Fitting a nanobody to the mixed surface of an ankyrin-like protein

A surface that mixes exposed hydrophobic side chains with charged ones poses two problems at once. A binder has to cover the nonpolar groups closely, and it has to offer partners to the polar groups that it strips of water. The site considered here, on a putative ankyrin-like protein, is of this kind, with aromatic and aliphatic residues on its helices, amides in its loops and arginines in both.

The target sequence, which may be one domain of the protein, is: MTDGLSNEVIAGTFDLARQGRLGPLGEMLDAGVPVDVRNPRGDTLLIIAAYAEQTDVVADLIARGADKDAVNANGQTAVSCAVFRRNEPLLRMLLAAGADQDAGAHTAREVADQFQLTEMRAVLDSY

The starting binder is a nanobody (VHH) with the sequence: QVQLQESGGGLVQAGGSLRLSCAASGNSISDYTMGWYRQAPGKEREFVAGINDKGLTNYADSVKGRFTISRDNAKNTVYLQMNSLKPEDTAVYYCAVINFPPDSDDDPIVYWGQGTQVTVSS

A model of the two together, with the target as the first chain:
């Protein structure tokens, strides 16, 4: 399985996460794609799913033990992506699961302040 | 690469209205968060209004109720309708792309237009 894990399989797995294809994504993970696999820019499936606002995929990845605090090459985390997308349910899911809102070079608080996302900042402050 | 050109600025009496336009070229703006910022002489550039790809808007407290941001993705254009203008609204107004996607070769960045002057006389 790992010996057959090509760049194309990895890229396809990221596409499934972005598209919210929960069933096919689960099949790839069950077949041996690591839950914390990285694309060339350092993203994890969790980061991509959070930005794409695929809440069911995020929940499944968390249940599978995904690293909630992973930071990509641009300093982004799943939490900071949820803040930028202004997705309160997703943000609350990540924080309730124990994600560190201070992780990354673009922290969730900095994103909320920079773009005056005051309702997102209020959610962050409540945790 | 996105290039932004603002228009619609000028001189207006207090209480008047102006509509700014921001025409984008090079790439579609439909997937981007777009914003307006302004800079008065001797002051730091400040946020005015934003609109994301879902159409959700946000405003600085100083302009809430008076300014409206909108977008027309078919025309690749963002607008700022400014009503009930005050002398303290006098500034150069800049359109911006606010870019934060992962899975990108670029850093999260803000692209700026060249700016358009708005002058509100009392």
């Amino acid at each position: 399985m790992t010996d057959g894990l090509s760049n194309e399989v990895i890229a396809g797995t990221f596409d499934l996460a972005r598209q919210g294809r929960l069933g096919p994504l689960g099949e790839m993970l069950d077949a041996g794609v690591p839950v914390d696999v990285r694309n060339p820019r350092g993203d994890t499936l969790l980061i991509i799913a959070a930005y794409a606002e695929q809440t069911d995929v995020v929940a499944d990845l968390i249940a599978r033990g995904a690293d909630k605090d992973a930071v990509n090459a641009n300093g982004q985390t799943a939490v900071s992506c949820a803040v930028f997308r202004r997705n309160e349910p997703l943000l609350r899911m990540l924080l309730a699961a124990g994600a560190d809102q201070d992780a990354g070079a673009h922290t969730a608080r900095e994103v909320a302040d920079q773009f005056q996302l005051t309702e997102m900042r209020a959610v962050l402050d409540s945790y | 690469q996105v290039q932004l050109q603002e228009s619609g600025g000028g001189l207006v009496q207090a209480g008047g209205s102006l509509r700014l336009s921001c025409a984008a070229s090079g790439n579609s703006i439909s997937d981007y968060t777009m914003g307006w910022y302004r800079q008065a002489p001797g002051k730091e550039r400040e946020f005015v209004a934003g609109i994301n790809d879902k159409g959700l808007t946000n405003y600085a407290d100083s302009v809430k109720g008076r300014f409206t941001i909108s977008r027309d993705n078919a025309k690749n254009t963002v607008y700022l309708q400014m009503n009930s203008l005050k002398p303290e609204d006098t500034a150069v107004y800049y359109c911006a792309v606010i870019n934060f996607p992962p899975d990108s070769d670029d850093d999260p960045i803000v692209y700026w237009g060249q700016g358009t002057q708005v002058t509100v006389s009392s």

Every structure and every effect on binding described here is predicted by computation, and none is measured. Numbering runs sequentially along each chain and follows no antibody scheme. Residues belong to the binder unless assigned to the target. Each variant is made from the best design so far, called the working design, and is compared with it.

In the starting model, the nanobody's CDR3 loop lays Ile98, Phe100, Pro101 and Pro102 against the helices, while Asp103 and Asp105 pair with target arginines. The CDR2 loop adds salt bridges and hydrogen bonds, and framework Phe47 rests against target Gln116.

Aspartate in place of Ser104, in CDR3, is predicted to weaken binding greatly. The serine only grazes target Arg41 and Asn74, and the variant cannot be placed reliably on the target. A loop that already carries four aspartates may tolerate a fifth poorly. Ser104 stays.

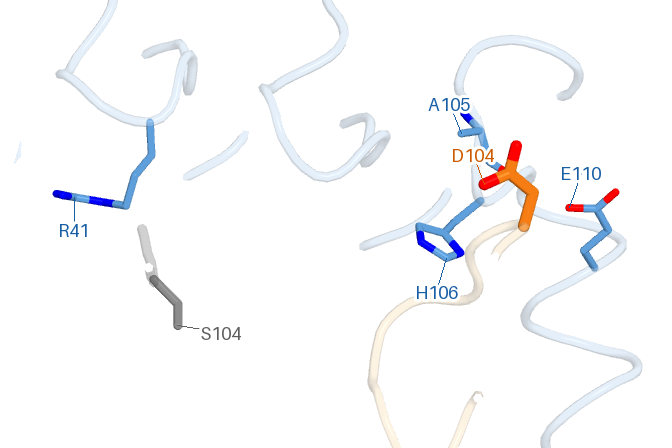
Aspartate (orange) in place of Ser104 (gray), with the variant laid onto the earlier pose and target Arg41, Ala105, His106 and Glu110 in blue. In every panel, a dashed line is a polar contact in that particular model; some don't hold up in repeat predictions, and the text doesn't count them.

With methionine in place of Ile109, late in CDR3, the modelled interaction gets stronger. Neither side chain holds a consistent contact with the target at this stage, so the contacts do not explain the gain. Met109 enters the working design.

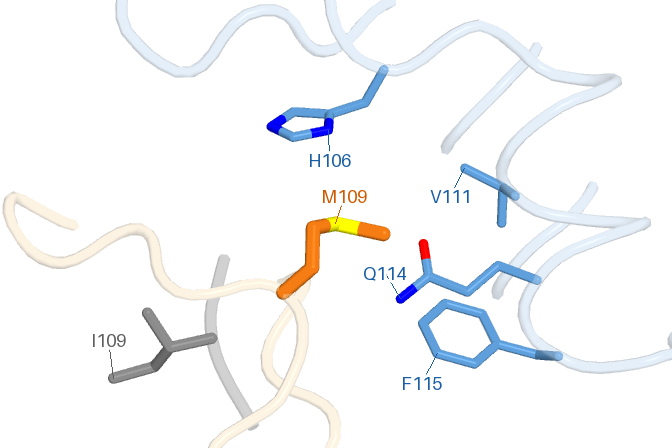
Methionine in place of Ile109, with target His106, Val111, Gln114 and Phe115.

Serine in place of Asn58, together with phenylalanine in place of Val110, is predicted to impair binding severely. Asn58 in CDR2 hydrogen-bonds to the backbone of target Phe115 and Gln116, and Val110 in CDR3 leans on the same Phe115. The variant has no dependable pose and is discarded. Serine may be too short to reach, or phenylalanine too large to fit, but the two effects cannot be separated.

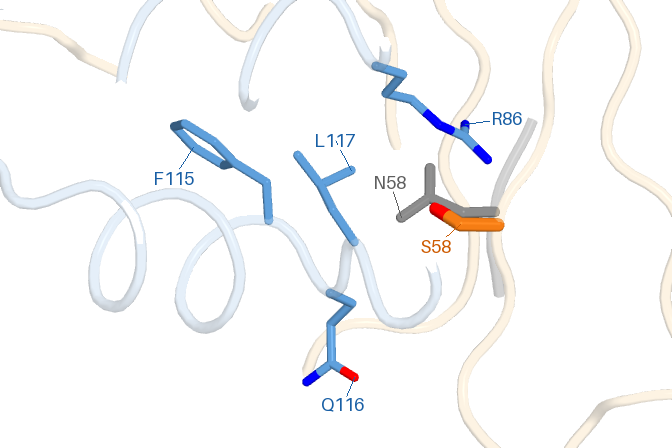
Serine in place of Asn58, with target Arg86, Phe115, Gln116 and Leu117.

With threonine in place of Asp103, predicted affinity is much lower. This CDR3 aspartate forms a salt bridge with target Arg41 and hydrogen-bonds to target Asn39, while its backbone bonds to target Asp43. No reliable pose emerges for the threonine variant. The charge seems to be worth more than any repulsion from target Asp43, and Asp103 is retained.

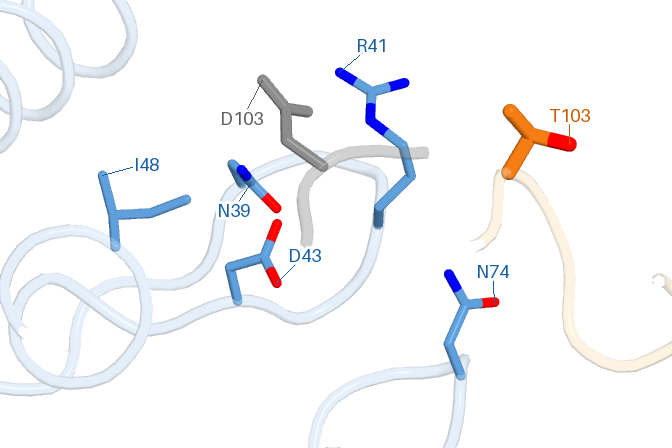
Threonine in place of Asp103, laid onto the earlier pose, with target Asn39, Arg41 and Asp43.

Arginine in place of Thr57, in CDR2, leaves predicted binding essentially unchanged. Threonine hydrogen-bonds to target Arg86 through its backbone, whereas arginine merely brushes that residue. The side chain appears to matter little here, and the working design keeps Thr57.

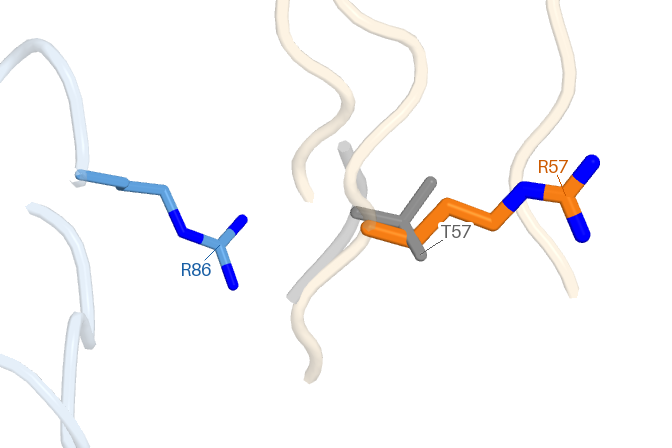
Arginine in place of Thr57, with target Arg86.

Arginine in place of Pro108, in CDR3, is predicted to boost binding greatly. Neither residue has a persistent target contact in this comparison. Elsewhere, Lys54 no longer sits close to the like charge of target Arg85, and Val110 leaves target Phe115. Less repulsion, a freer backbone or a better charge balance in the acidic loop could each help, although no direct contact accounts for the result. Arg108 is carried forward.

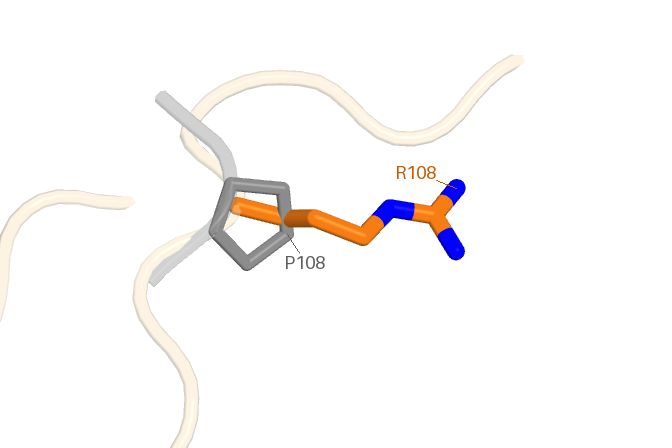
Arginine in place of Pro108, with no target residue near enough to be drawn.

With tryptophan in place of Ile98, the modelled interaction gets weaker. Both side chains lie against target Phe84 and Phe115, so the larger ring finds no new partner. It may fit this aromatic patch less comfortably, though the contacts alone do not show why. Ile98 remains.

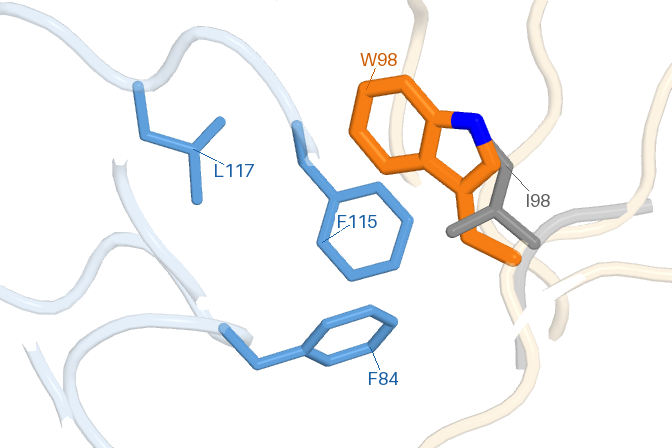
Tryptophan in place of Ile98, with target Phe84, Phe115 and Leu117.

Asparagines in place of both Asp105 and Asp106 are predicted to diminish binding sharply. Before and after the mutations, these CDR3 positions make only marginal contact with target Arg41 and Asn74, respectively. The losses lie elsewhere: Asp103 gives up its salt bridge to target Arg41, Phe100 its contact with target His106, and Leu56 its packing against target Arg86. One or both charges may help to position the loop, and both aspartates are kept.

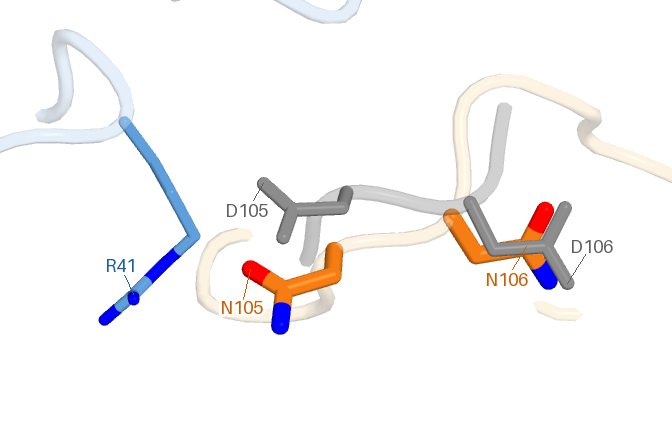
Asparagines in place of Asp105 and Asp106, with target Arg41.

Isoleucine in place of Phe100 makes predicted affinity far lower. The phenyl ring touches target Gln76, Ser80, Phe84, His106 and Val111. Isoleucine preserves the backbone hydrogen bond to target Gln76 but packs only against target Phe84, and new contacts by other residues do not compensate. A short, branched side chain apparently cannot cover what the flat ring covers, so Phe100 stays.

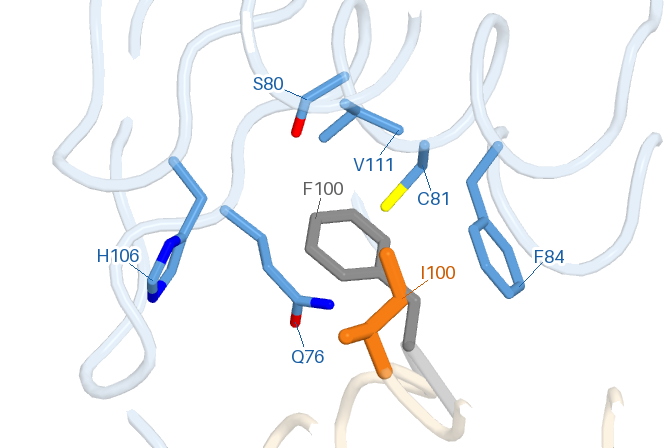
Isoleucine in place of Phe100, with target Gln76, Ser80, Cys81, Phe84, His106 and Val111.

Serine in place of Asp103 is predicted to weaken binding greatly. In the current working design, the aspartate bridges both Arg18 and Arg41 of the target, and the serine variant has no trustworthy pose. As with threonine, a neutral hydroxyl seems a poor substitute for a carboxylate facing arginines. The mutation is dropped.

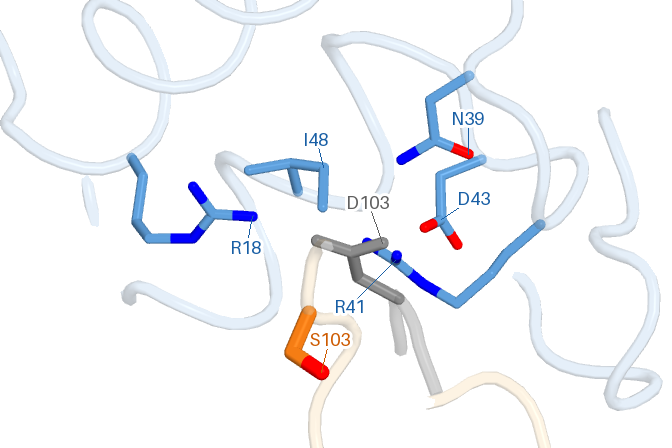
Serine in place of Asp103, with target Arg18, Asn39, Arg41 and Asp43.

Arginine in place of Asn99, combined with asparagine in place of Asp107, is predicted to improve binding. Position 99, previously without a stable contact, now grazes target Phe84 and Phe115, and Asn107 settles against target Asn74, which the aspartate hardly reaches. Pro101 trades its contact with target Tyr51 for a backbone hydrogen bond to target Gln76, and Met109 loses a contact it has acquired with target His106. Both mutations make CDR3 less negative, but neither can be credited alone. Both join the working design.

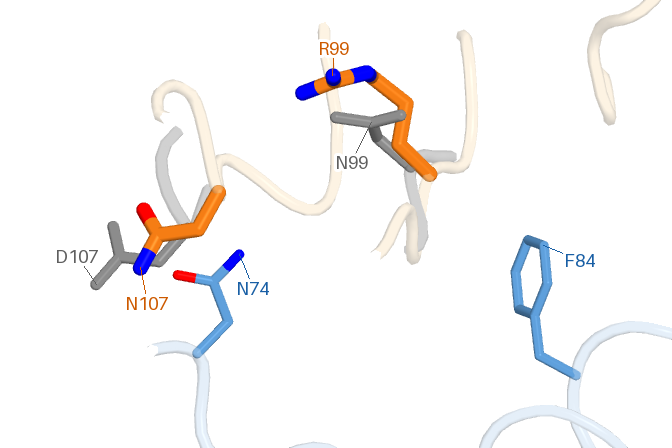
Arginine in place of Asn99 and asparagine in place of Asp107, with target Asn74 and Phe84.

With tryptophan in place of Arg99, the modelled interaction gets much weaker. Where arginine only skims the surface, tryptophan covers target Gln76, Ser80, Cys81, Phe84 and Val111, the patch that Phe100 already uses. Meanwhile Lys54, Leu56 and Asn58 each lose a hydrogen bond, and Lys54 again approaches the like charge of target Arg85. The added bulk plausibly shifts the binder at the expense of CDR2. Arg99 is retained.

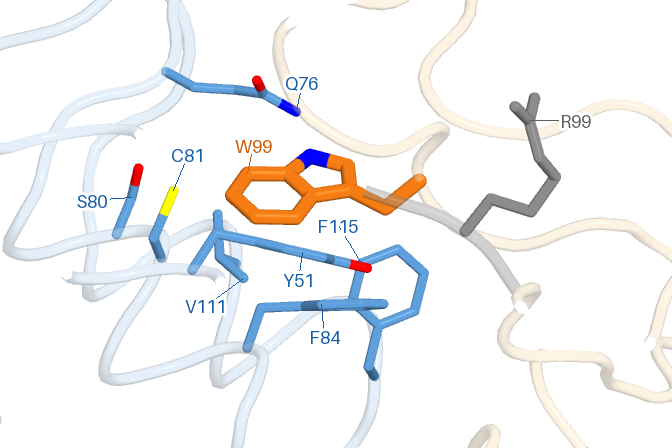
Tryptophan in place of Arg99, with target Gln76, Ser80, Cys81, Phe84 and Val111.

Glutamine in place of Asn52, with methionine in place of Pro101, is predicted to impair binding. Asn52 in CDR2 scarcely meets the target, whereas glutamine bonds to the backbone of target Phe84 and lies against target Arg86. Methionine reaches target Tyr51, but the backbone hydrogen bonds from positions 100 and 101 to target Gln76 disappear, as does that from Leu56 to target Arg86. These losses may outweigh the gains, though neither mutation can be singled out. Neither is kept.

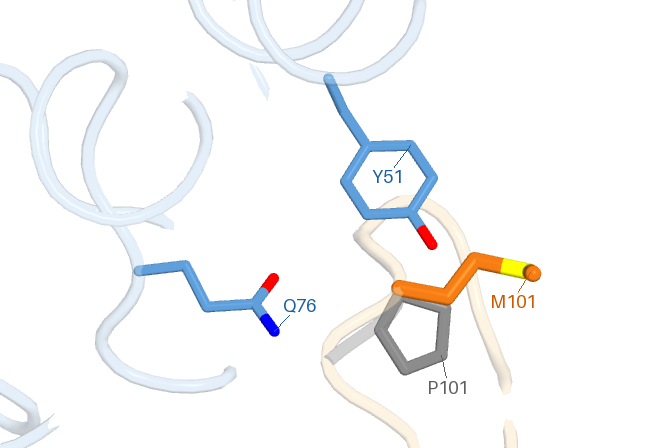
Methionine in place of Pro101, with target Tyr51 and Gln76.

For leucine in place of Phe100, predicted affinity is much lower. Leucine makes only glancing contact with target Tyr51 and Gln76, losing both the ring's broad packing and the backbone hydrogen bond. Taken with the isoleucine variant, this suggests that hydrophobicity without the ring's size and shape is insufficient. Phe100 remains.

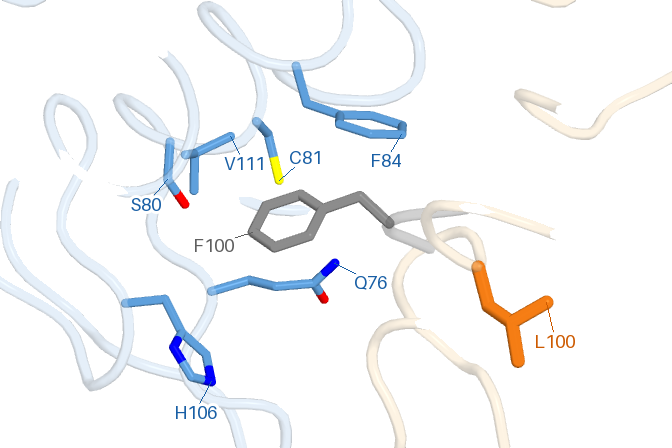
Leucine in place of Phe100, with target Gln76, Ser80, Cys81, Phe84, His106 and Val111.

Glycine in place of Pro102 is predicted to diminish binding greatly. The proline ring sits against target Ile47, Ile48 and Tyr51, while glycine just brushes target Arg41. Phe100 and Pro101 gain some packing but lose their backbone bonds to target Gln76. Proline probably supplies both a nonpolar surface and a constraint on the loop, and it is kept.

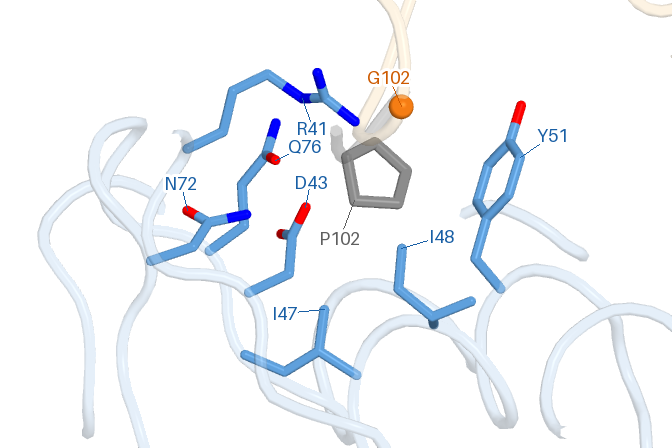
Glycine in place of Pro102, with target Arg41, Ile47, Ile48, Tyr51 and Gln76.

With histidine in place of Asn52, the modelled interaction gets weaker. Unlike the lightly engaged asparagine, histidine presses against target Arg85 and hydrogen-bonds to its backbone, but Lys54 loses its own bond to that backbone. As may also happen with glutamine, a larger residue seems to gain contacts at a neighbour's expense. Asn52 stays.

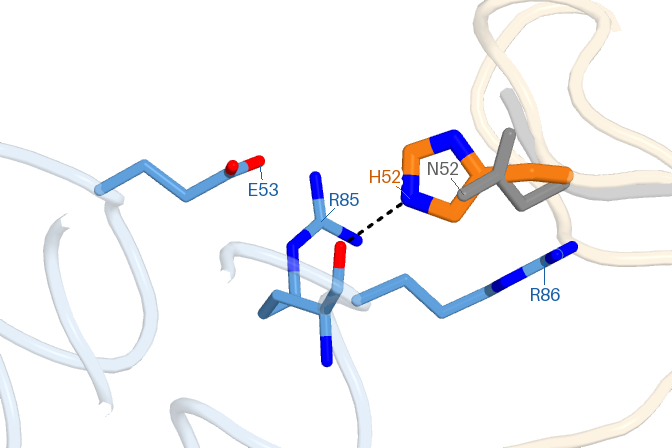
Histidine in place of Asn52, with target Glu53, Arg85 and Arg86.

Phenylalanine in place of Arg99, together with lysine in place of Asp103, is predicted to weaken binding severely. The variant cannot be positioned with confidence and is set aside. Lysine would bring a positive charge to target Arg18 and Arg41, where aspartate forms salt bridges, and phenylalanine might crowd the interface as tryptophan appears to. Either or both could be responsible.

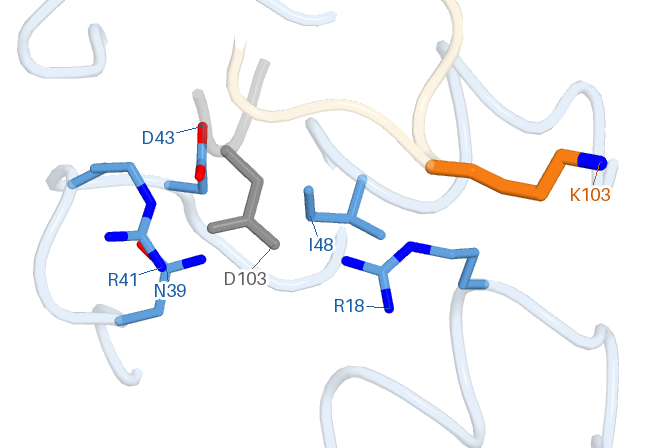
Lysine in place of Asp103, laid onto the earlier pose, with target Arg18, Asn39, Arg41 and Asp43.

The best design overall carries Arg99, Asn107, Arg108 and Met109. Its predicted affinity is far higher than that of the starting nanobody, and its interface is modelled with confidence, with Met109 now resting against target Phe115.

Its sequence is: QVQLQESGGGLVQAGGSLRLSCAASGNSISDYTMGWYRQAPGKEREFVAGINDKGLTNYADSVKGRFTISRDNAKNTVYLQMNSLKPEDTAVYYCAVIRFPPDSDDNRMVYWGQGTQVTVSS

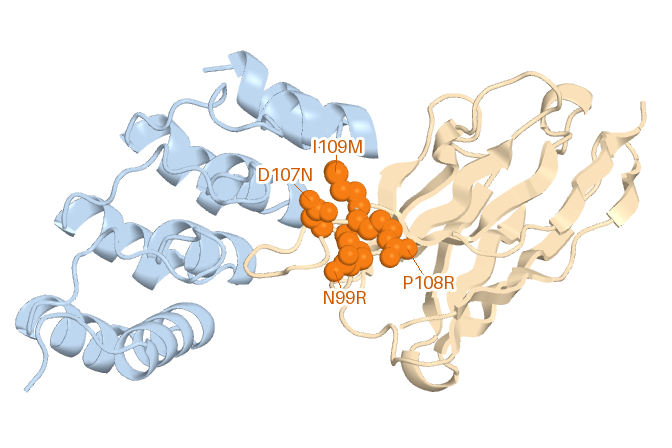
The whole final complex, with the target in pale blue, the binder in pale orange and the side chains that differ from the start as orange spheres.

Against this target, the predictions favor an interface built around three CDR3 residues: an aromatic ring at 100 for the patch around target Phe84, proline at 102 for target Ile47, Ile48 and Tyr51, and aspartate at 103 for target Arg18 and Arg41. Isoleucine is preferred to tryptophan at 98, and the aspartate pair at 105 and 106 to a pair of amides. Hydrogen bonds involving backbone groups support this core, running from positions 100 and 101 to target Gln76, and from CDR2 to target Arg85, Arg86, Phe115 and Gln116. Asp53 and Lys54 add salt bridges to target Arg85 and Glu53, respectively.

The predicted gains come from CDR3 positions that have little direct contact when mutated, namely arginine at 108, methionine at 109, and arginine at 99 paired with asparagine at 107. The predictions disfavor an extra acid at 104, loss of the charge at 103, aliphatic residues at 100, glycine at 102, and added bulk at 52 or aromatic rings at 99, where new contacts can come at the cost of existing hydrogen bonds.